Student: How can a minibinder cover the greasy side chains of a mostly helical site while accommodating the polar and charged groups around them? The target is a CZB domain-containing protein from Aliarcobacter butzleri.

Target sequence: STIDDCKSCNVGKWMISCENNNEIFVKNEKWKLLKQTHKDVHQKMQEYITQNANKIENKILRQIASQIEDATMKFFDSLNDILYLESKNKK

Starting binder: DDDVDRLIMVEPAVDADGEPTLIVHRLSRDDDGAPGVEQLSLAEFLRRYPRYRSAARAVRRLFRRR

Predicted complex (target, then binder):
Amino acid sequence: STIDDCKSCNVGKWMISCENNNEIFVKNEKWKLLKQTHKDVHQKMQEYITQNANKIENKILRQIASQIEDATMKFFDSLNDILYLESKNKK
Amino acid sequence: DDDVDRLIMVEPAVDADGEPTLIVHRLSRDDDGAPGVEQLSLAEFLRRYPRYRSAARAVRRLFRRR
Repeated sequence: STIDDCKSCNVGKWMISCENNNEIFVKNEKWKLLKQTHKDVHQKMQEYITQNANKIENKILRQIASQIEDATMKFFDSLNDILYLESKNKK
Repeated sequence: DDDVDRLIMVEPAVDADGEPTLIVHRLSRDDDGAPGVEQLSLAEFLRRYPRYRSAARAVRRLFRRR
């Protein structure tokens, strides 16, 4: 399947919802970082899809796959920063 | 083999009932480079990919609706 753009995917919809609900954590600079790491995942996944369609050799595709995995981990690190902020604000 | 269940991307999502899930993209033996895609409940995901426990916790806590 293909990856939707940043605004139409599940994460993008969740982010818009958080902003519309004025969640406290959307004002934090970690929110900006979360948006950037999410965008990076989409960009790398799009690169994988594009290069696969161009029939690039499997060795190169596996390198891109590793880069997607790294970007995914950075995204979840950022998401956990938001969880931490959310937990702190429950005081 | 290491390639059979190798994740390349994990995407938070919700199922038809609005419950948090994870969509996993991984290398597929039968695809010509195209990722295999599967939506997993949080419990199923944690069983198969325990190293991602912190990611699943974040999704459960932040993507929970109602």

Tutor: Burying nonpolar surface is generally favorable, while a polar group taken out of water needs a new partner. All structures and outcomes here are computed predictions, untested by experiment. Each variant is compared with the parent sequence, the best design so far.

Student: What does P12Y do in the binder's first strand?

Tutor: Predicted binding is far weaker. Pro12 nestles against target Val11, Phe75 and Phe76, whereas the tyrosine variant cannot be placed reliably. This nonpolar patch probably suits a compact ring better than a long phenol.

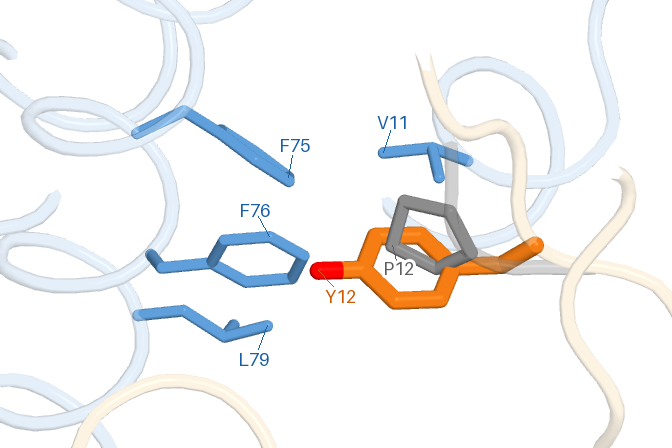
P12Y near target Val11, Phe75 and Phe76, with the old side chain gray, the new one orange and target residues blue. Throughout, dashed lines are the polar contacts of just the one model drawn; some don't hold up in repeat predictions, and the text doesn't count them.

Student: And P35Y, in a loop?

Tutor: It ranks lower. Pro35 grazes target Met45 and Tyr48, and tyrosine finds no lasting contact. Proline's rigidity may help shape the loop.

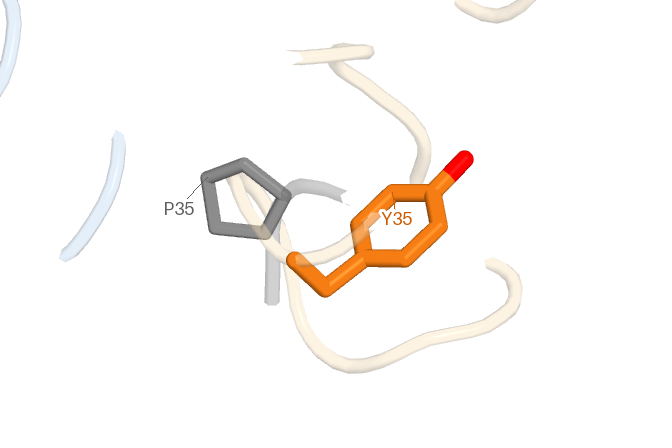
P35Y, with the old binder laid onto the new pose.

Student: What about L62E, in the second helix?

Tutor: Computed binding goes down sharply. Leu62 lies against target Trp14, Leu79, Leu83 and Glu86, with a backbone hydrogen bond to Trp14. Glutamate keeps only Leu83. A carboxylate is probably unwelcome among greasy groups and near another acid.

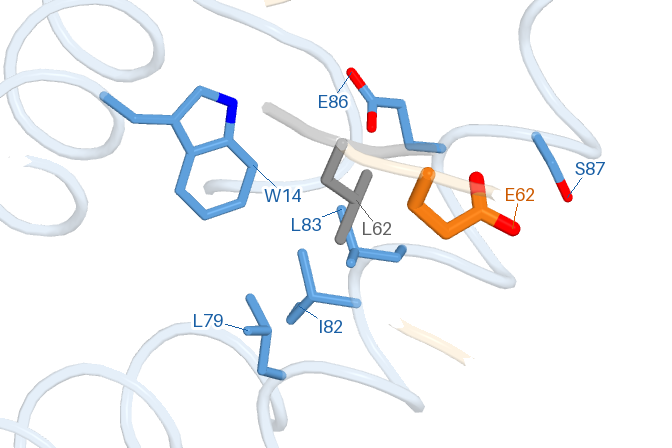
L62E with target Trp14, Leu79, Leu83 and Glu86.

Student: How does A13V fare in the first strand?

Tutor: It ranks far lower. Ala13 rests on target Asn10, which valine only brushes, and binder Pro12 loses target Phe75. The branched side chain may disturb how the strand sits.

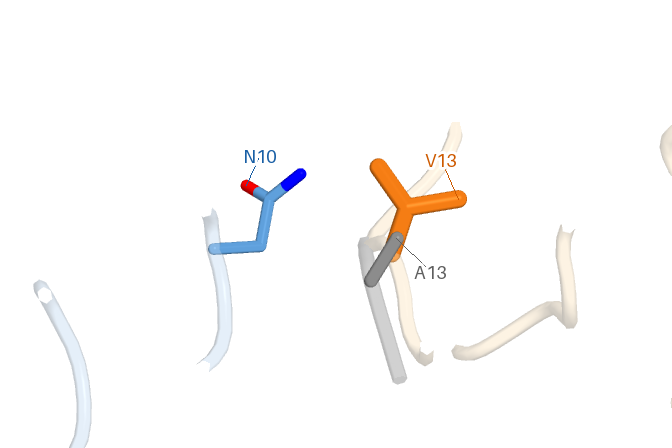
A13V beside target Asn10.

Student: And A58K, in the second helix?

Tutor: Predicted affinity falls steeply. Ala58 touches target Leu79, but with lysine the binder's placement becomes uncertain. A charge facing that nonpolar surface is a likely cause.

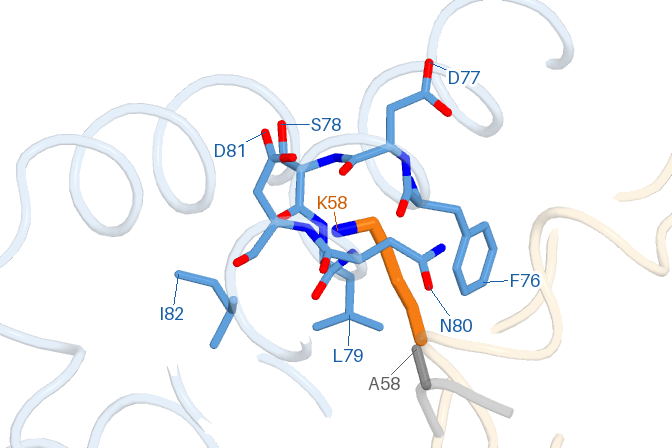
A58K laid onto the earlier pose, near target Phe76, Leu79 and Asn80.

Student: What happens with A55Q, in the same helix?

Tutor: It ranks higher and becomes the parent sequence. Glutamine touches target Phe76, as alanine does, so the benefit may be indirect. Binder Val14 gains a backbone hydrogen bond to target Asn10, which binder Phe63 now touches and Ala13 releases. Binder Ala58 shifts from target Leu79 to Phe76, and binder Leu62 loses its hydrogen bond to target Trp14.

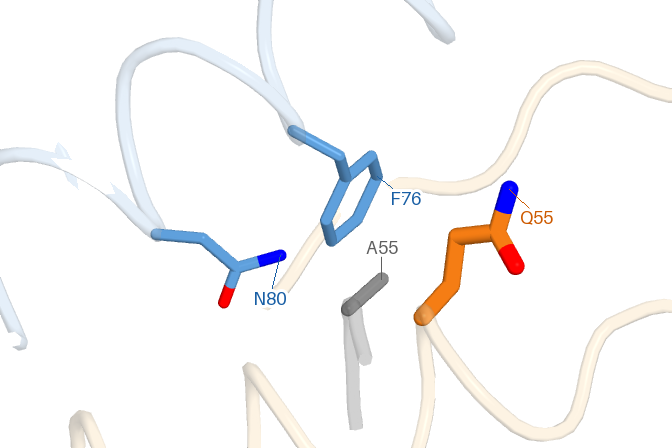
A55Q with target Phe76 and Asn80.

Student: With Gln55 in place, what does the loop change L7W do?

Tutor: It underperforms badly in silico. Leu7 contacts target Ala65, while tryptophan lands on target Thr72, and binder Val14 loses its hydrogen bond. The bulky ring may shift the binder's seating.

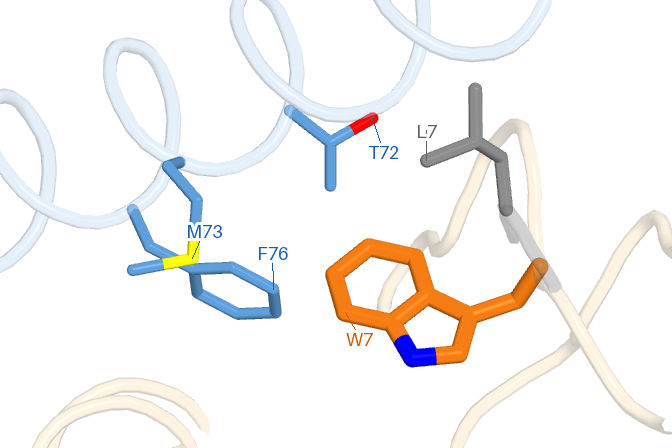
L7W near target Thr72, Met73 and Phe76, with the old binder laid onto the new pose.

Student: And G33H, also in a loop?

Tutor: Predicted binding is essentially unchanged, so glycine stays. Histidine loses Gly33's backbone hydrogen bond to target Asn52 without finding another steady partner, and binder Pro35 leaves target Tyr48. Those contacts seem dispensable here.

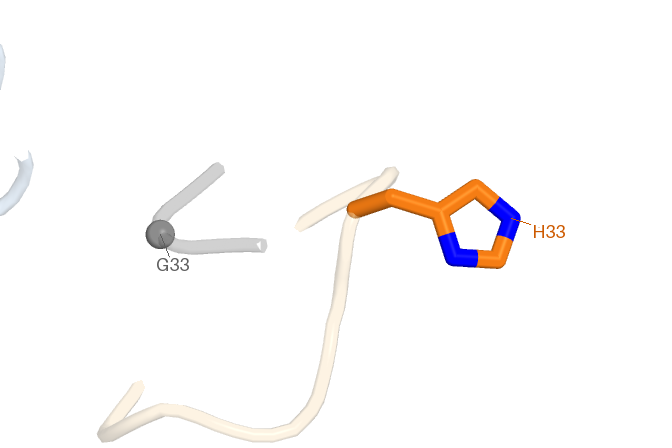
G33H, with the old binder laid onto the new pose.

Student: What about R61M, in the second helix?

Tutor: Computed binding goes down. Both side chains touch target Leu83, but binder Val14 loses its hydrogen bond and binder Arg65 approaches target Glu86 and Lys90. Repulsion from that lysine may contribute.

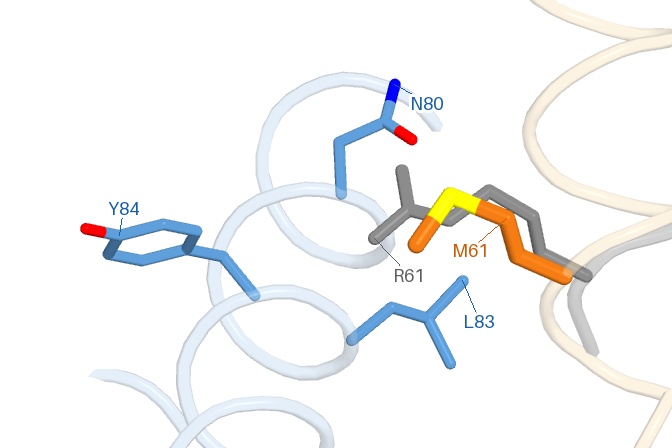
R61M with target Asn80, Leu83 and Tyr84.

Student: And F63K, further along that helix?

Tutor: Predicted binding is much weaker. Phe63 leans on target Asn10, whereas lysine has no stable partner. Binder Val14 and Gly33 also lose their hydrogen bonds, suggesting that the ring helps position the binder as a whole.

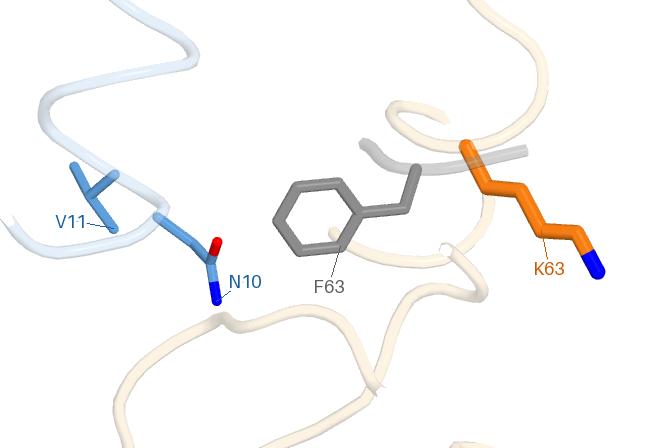
F63K near target Asn10 and Val11.

Student: How does M9F do in the first strand?

Tutor: It ranks lower. Phenylalanine keeps Met9's contacts with target Val41, Met45 and Ile68 and adds target Ile3, so contacts alone don't explain the result. Flexible methionine may simply fit better.

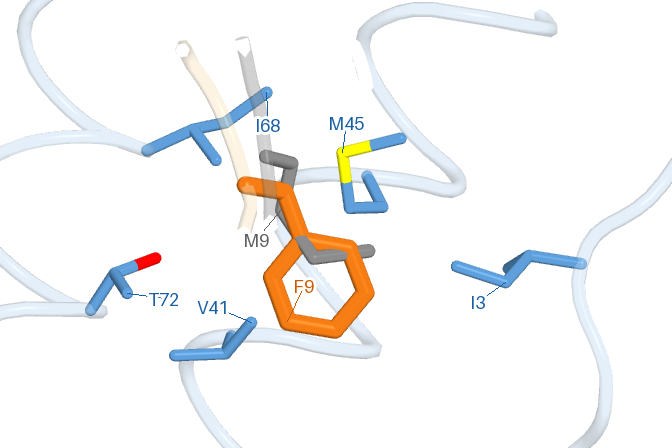
M9F among target Ile3, Val41, Met45 and Ile68.

Student: And H25M, in the second strand?

Tutor: Predicted affinity falls a long way. His25 sits against target Met45, and the variant has no dependable binding arrangement. Histidine's flat shape or polarity may matter, though that contact cannot tell us which.

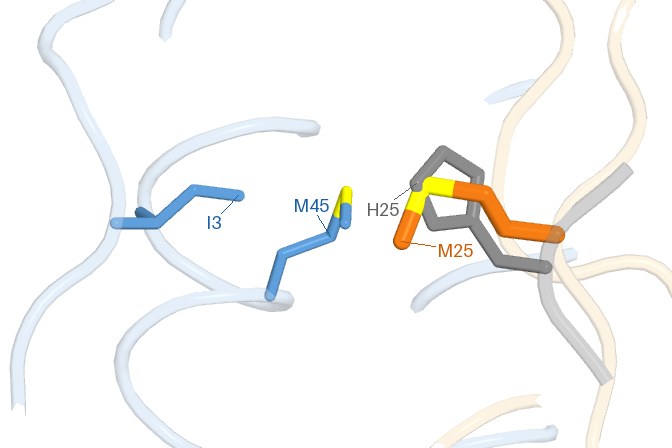
H25M near target Ile3 and Met45.

Student: What does D5H do, in the opening loop?

Tutor: Computed binding goes up, and His5 joins Gln55 in the parent sequence. Neither aspartate nor histidine steadily touches the target. Elsewhere, binder Asp3 gains a salt bridge to target Arg62, binder Leu27 meets target Leu61, and binder Arg61 hydrogen-bonds to the backbone of target Leu83. Removing a charge from this acidic loop may let it settle differently.

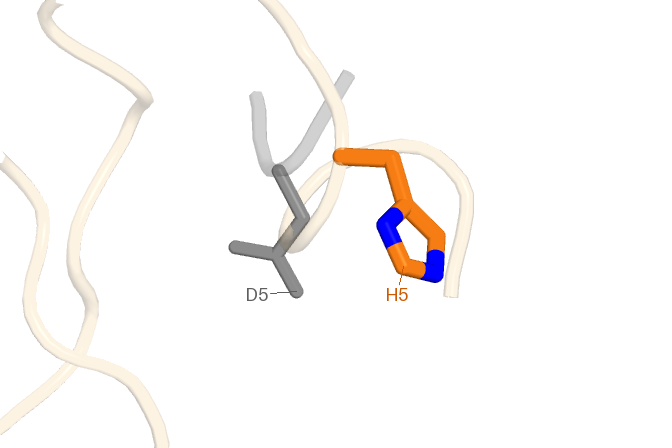
D5H, with the old binder laid onto the new pose.

Student: What about F63Y?

Tutor: It ranks about level, so phenylalanine stays. Tyrosine touches target Asn10 more lightly. Set beside the lysine variant, this suggests that either aromatic ring serves here.

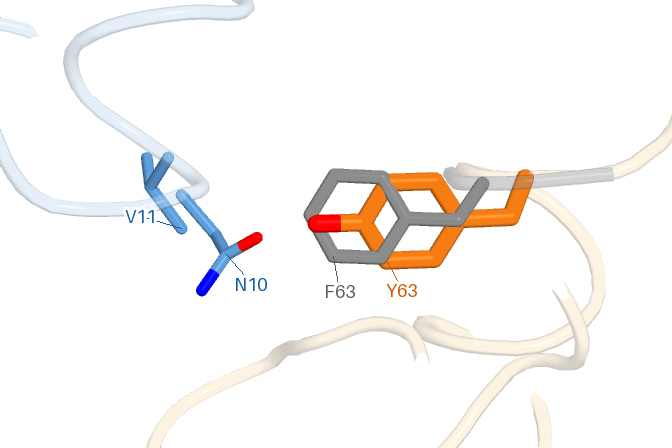
F63Y near target Asn10 and Val11.

Student: And A58I?

Tutor: Predicted affinity rises, and Ile58 is carried forward. Where alanine reaches only target Phe76, isoleucine spans Phe76, Leu79 and Asn80. Binder Arg61 gains a hydrogen bond to target Asn80, and binder Leu62 gains contact with target Leu83. Given the lysine result, this position appears to welcome extra bulk when it is nonpolar.

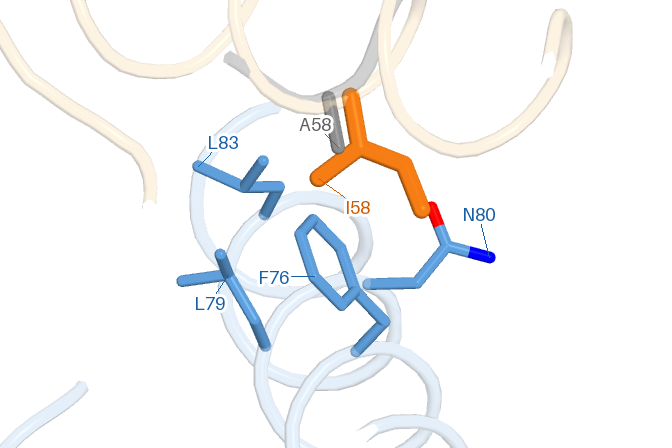
A58I with target Phe76, Leu79, Asn80 and Leu83.

Student: What does L7W do on this parent sequence?

Tutor: It underperforms in silico. Leu7 here just skims target Glu69, while tryptophan reaches target Tyr48, Arg62 and Ala65. However, binder Asp3 loses its salt bridge, and binder Arg6 its hydrogen bond to target Ser66. In both backgrounds, tryptophan seems to find contacts at the expense of polar ones elsewhere.

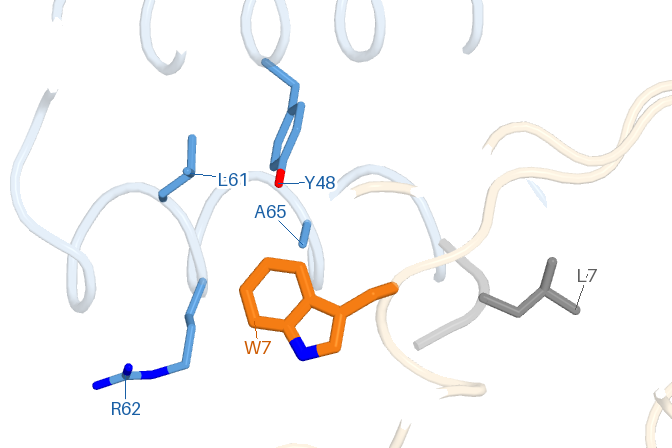
L7W with target Tyr48, Leu61, Arg62 and Ala65.

Student: How about V14I, in the first strand?

Tutor: Computed binding holds steady, and valine stays. Isoleucine keeps the hydrogen bond to target Asn10 and adds some packing there. That bond uses the backbone, which may explain why either side chain serves.

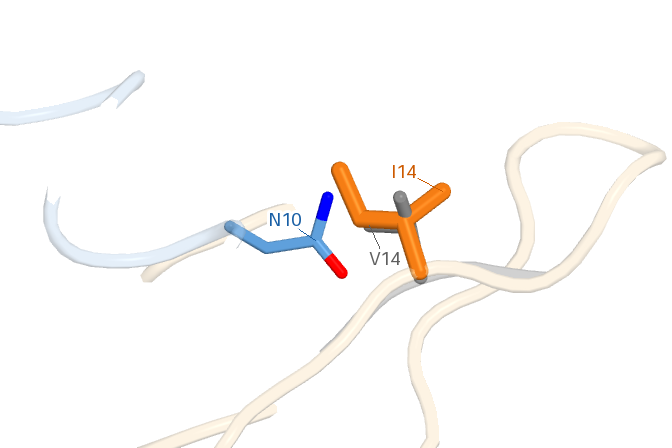
V14I beside target Asn10.

Student: And A13G, next door?

Tutor: Predicted affinity hardly moves, so alanine remains. Both residues only graze target Asn10. Considering the valine variant, smallness seems to be what counts. Binder Val14 also loses its hydrogen bond at no evident cost, a caution against blaming that loss alone in other variants.

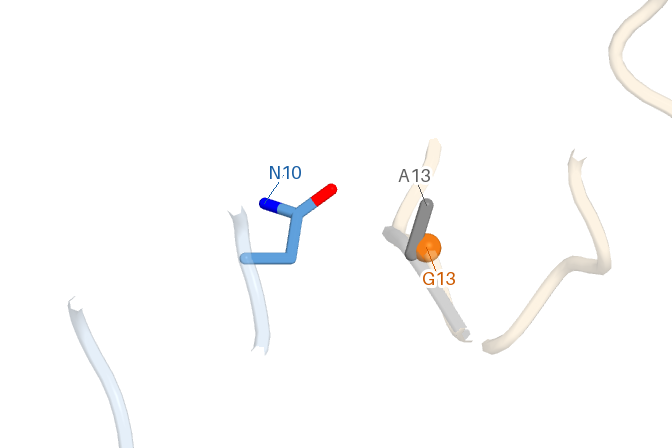
A13G beside target Asn10.

Student: What does the loop change S28L do?

Tutor: Predicted binding is weaker. Ser28 makes backbone hydrogen bonds to target Tyr48 and Asn52. Leucine keeps the former and touches target Leu61, Arg62 and Ala65, but binder Leu27 loses target Leu61, and binder Arg61 loses its bond to target Asn80. The new leucine may compete with its neighbor for the same surface.

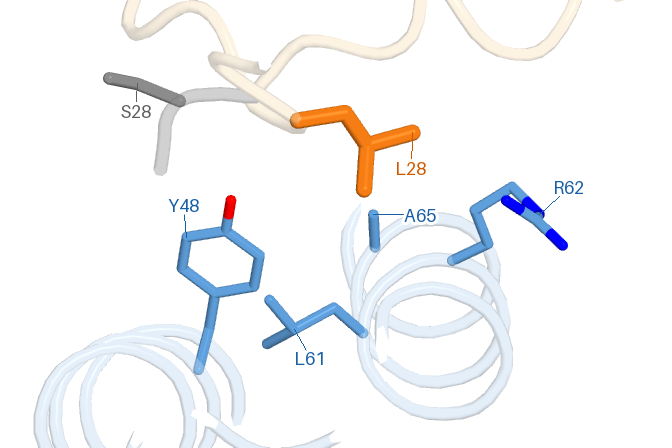
S28L with target Tyr48, Leu61, Arg62 and Ala65.

Student: Which design comes out best overall?

Tutor: The one carrying D5H, A55Q and A58I. It ranks far higher than the start, and its interface is predicted with confidence.

Final binder: DDDVHRLIMVEPAVDADGEPTLIVHRLSRDDDGAPGVEQLSLAEFLRRYPRYRSQARIVRRLFRRR

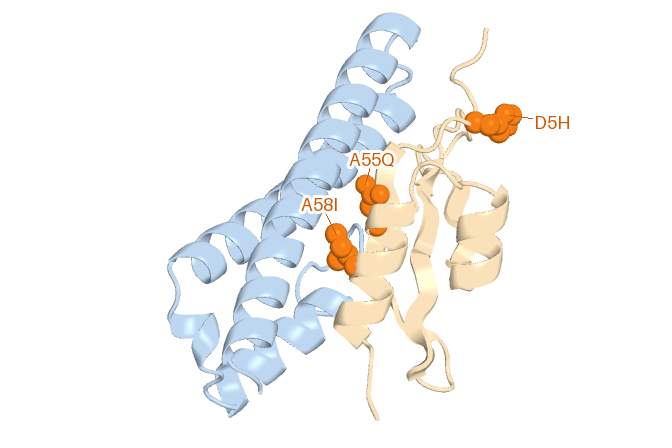
The final complex, with the target pale blue, the binder pale orange and the side chains changed by D5H, A55Q and A58I as orange spheres.

Student: So what does this target want from a binder?

Tutor: The predictions favor a closely fitted nonpolar center. On the binder's strands, that means flexible Met9 against target Val41, Met45 and Ile68, compact Pro12 against target Val11, Phe75 and Phe76, a small residue at position 13, and His25 beside target Met45. On its second helix, they favor Gln55 over target Phe76, aliphatic Ile58 and Leu62 around target Leu79, and an aromatic ring at position 63.

Around that center, the favored design has polar partners: binder Asp3 with target Arg62, binder Arg6 with target Ser66 and Glu69, and binder Arg61 with target Asn80. Histidine is preferred to aspartate at binder position 5, even without a steady contact.

The predictions argue against lysine at binder positions 58 and 63, glutamate at 62, and bulkier side chains at 7, 9, 12, 13, 28 and 35. Extra contact does not guarantee stronger predicted binding, so judge each change by what happens across the whole interface.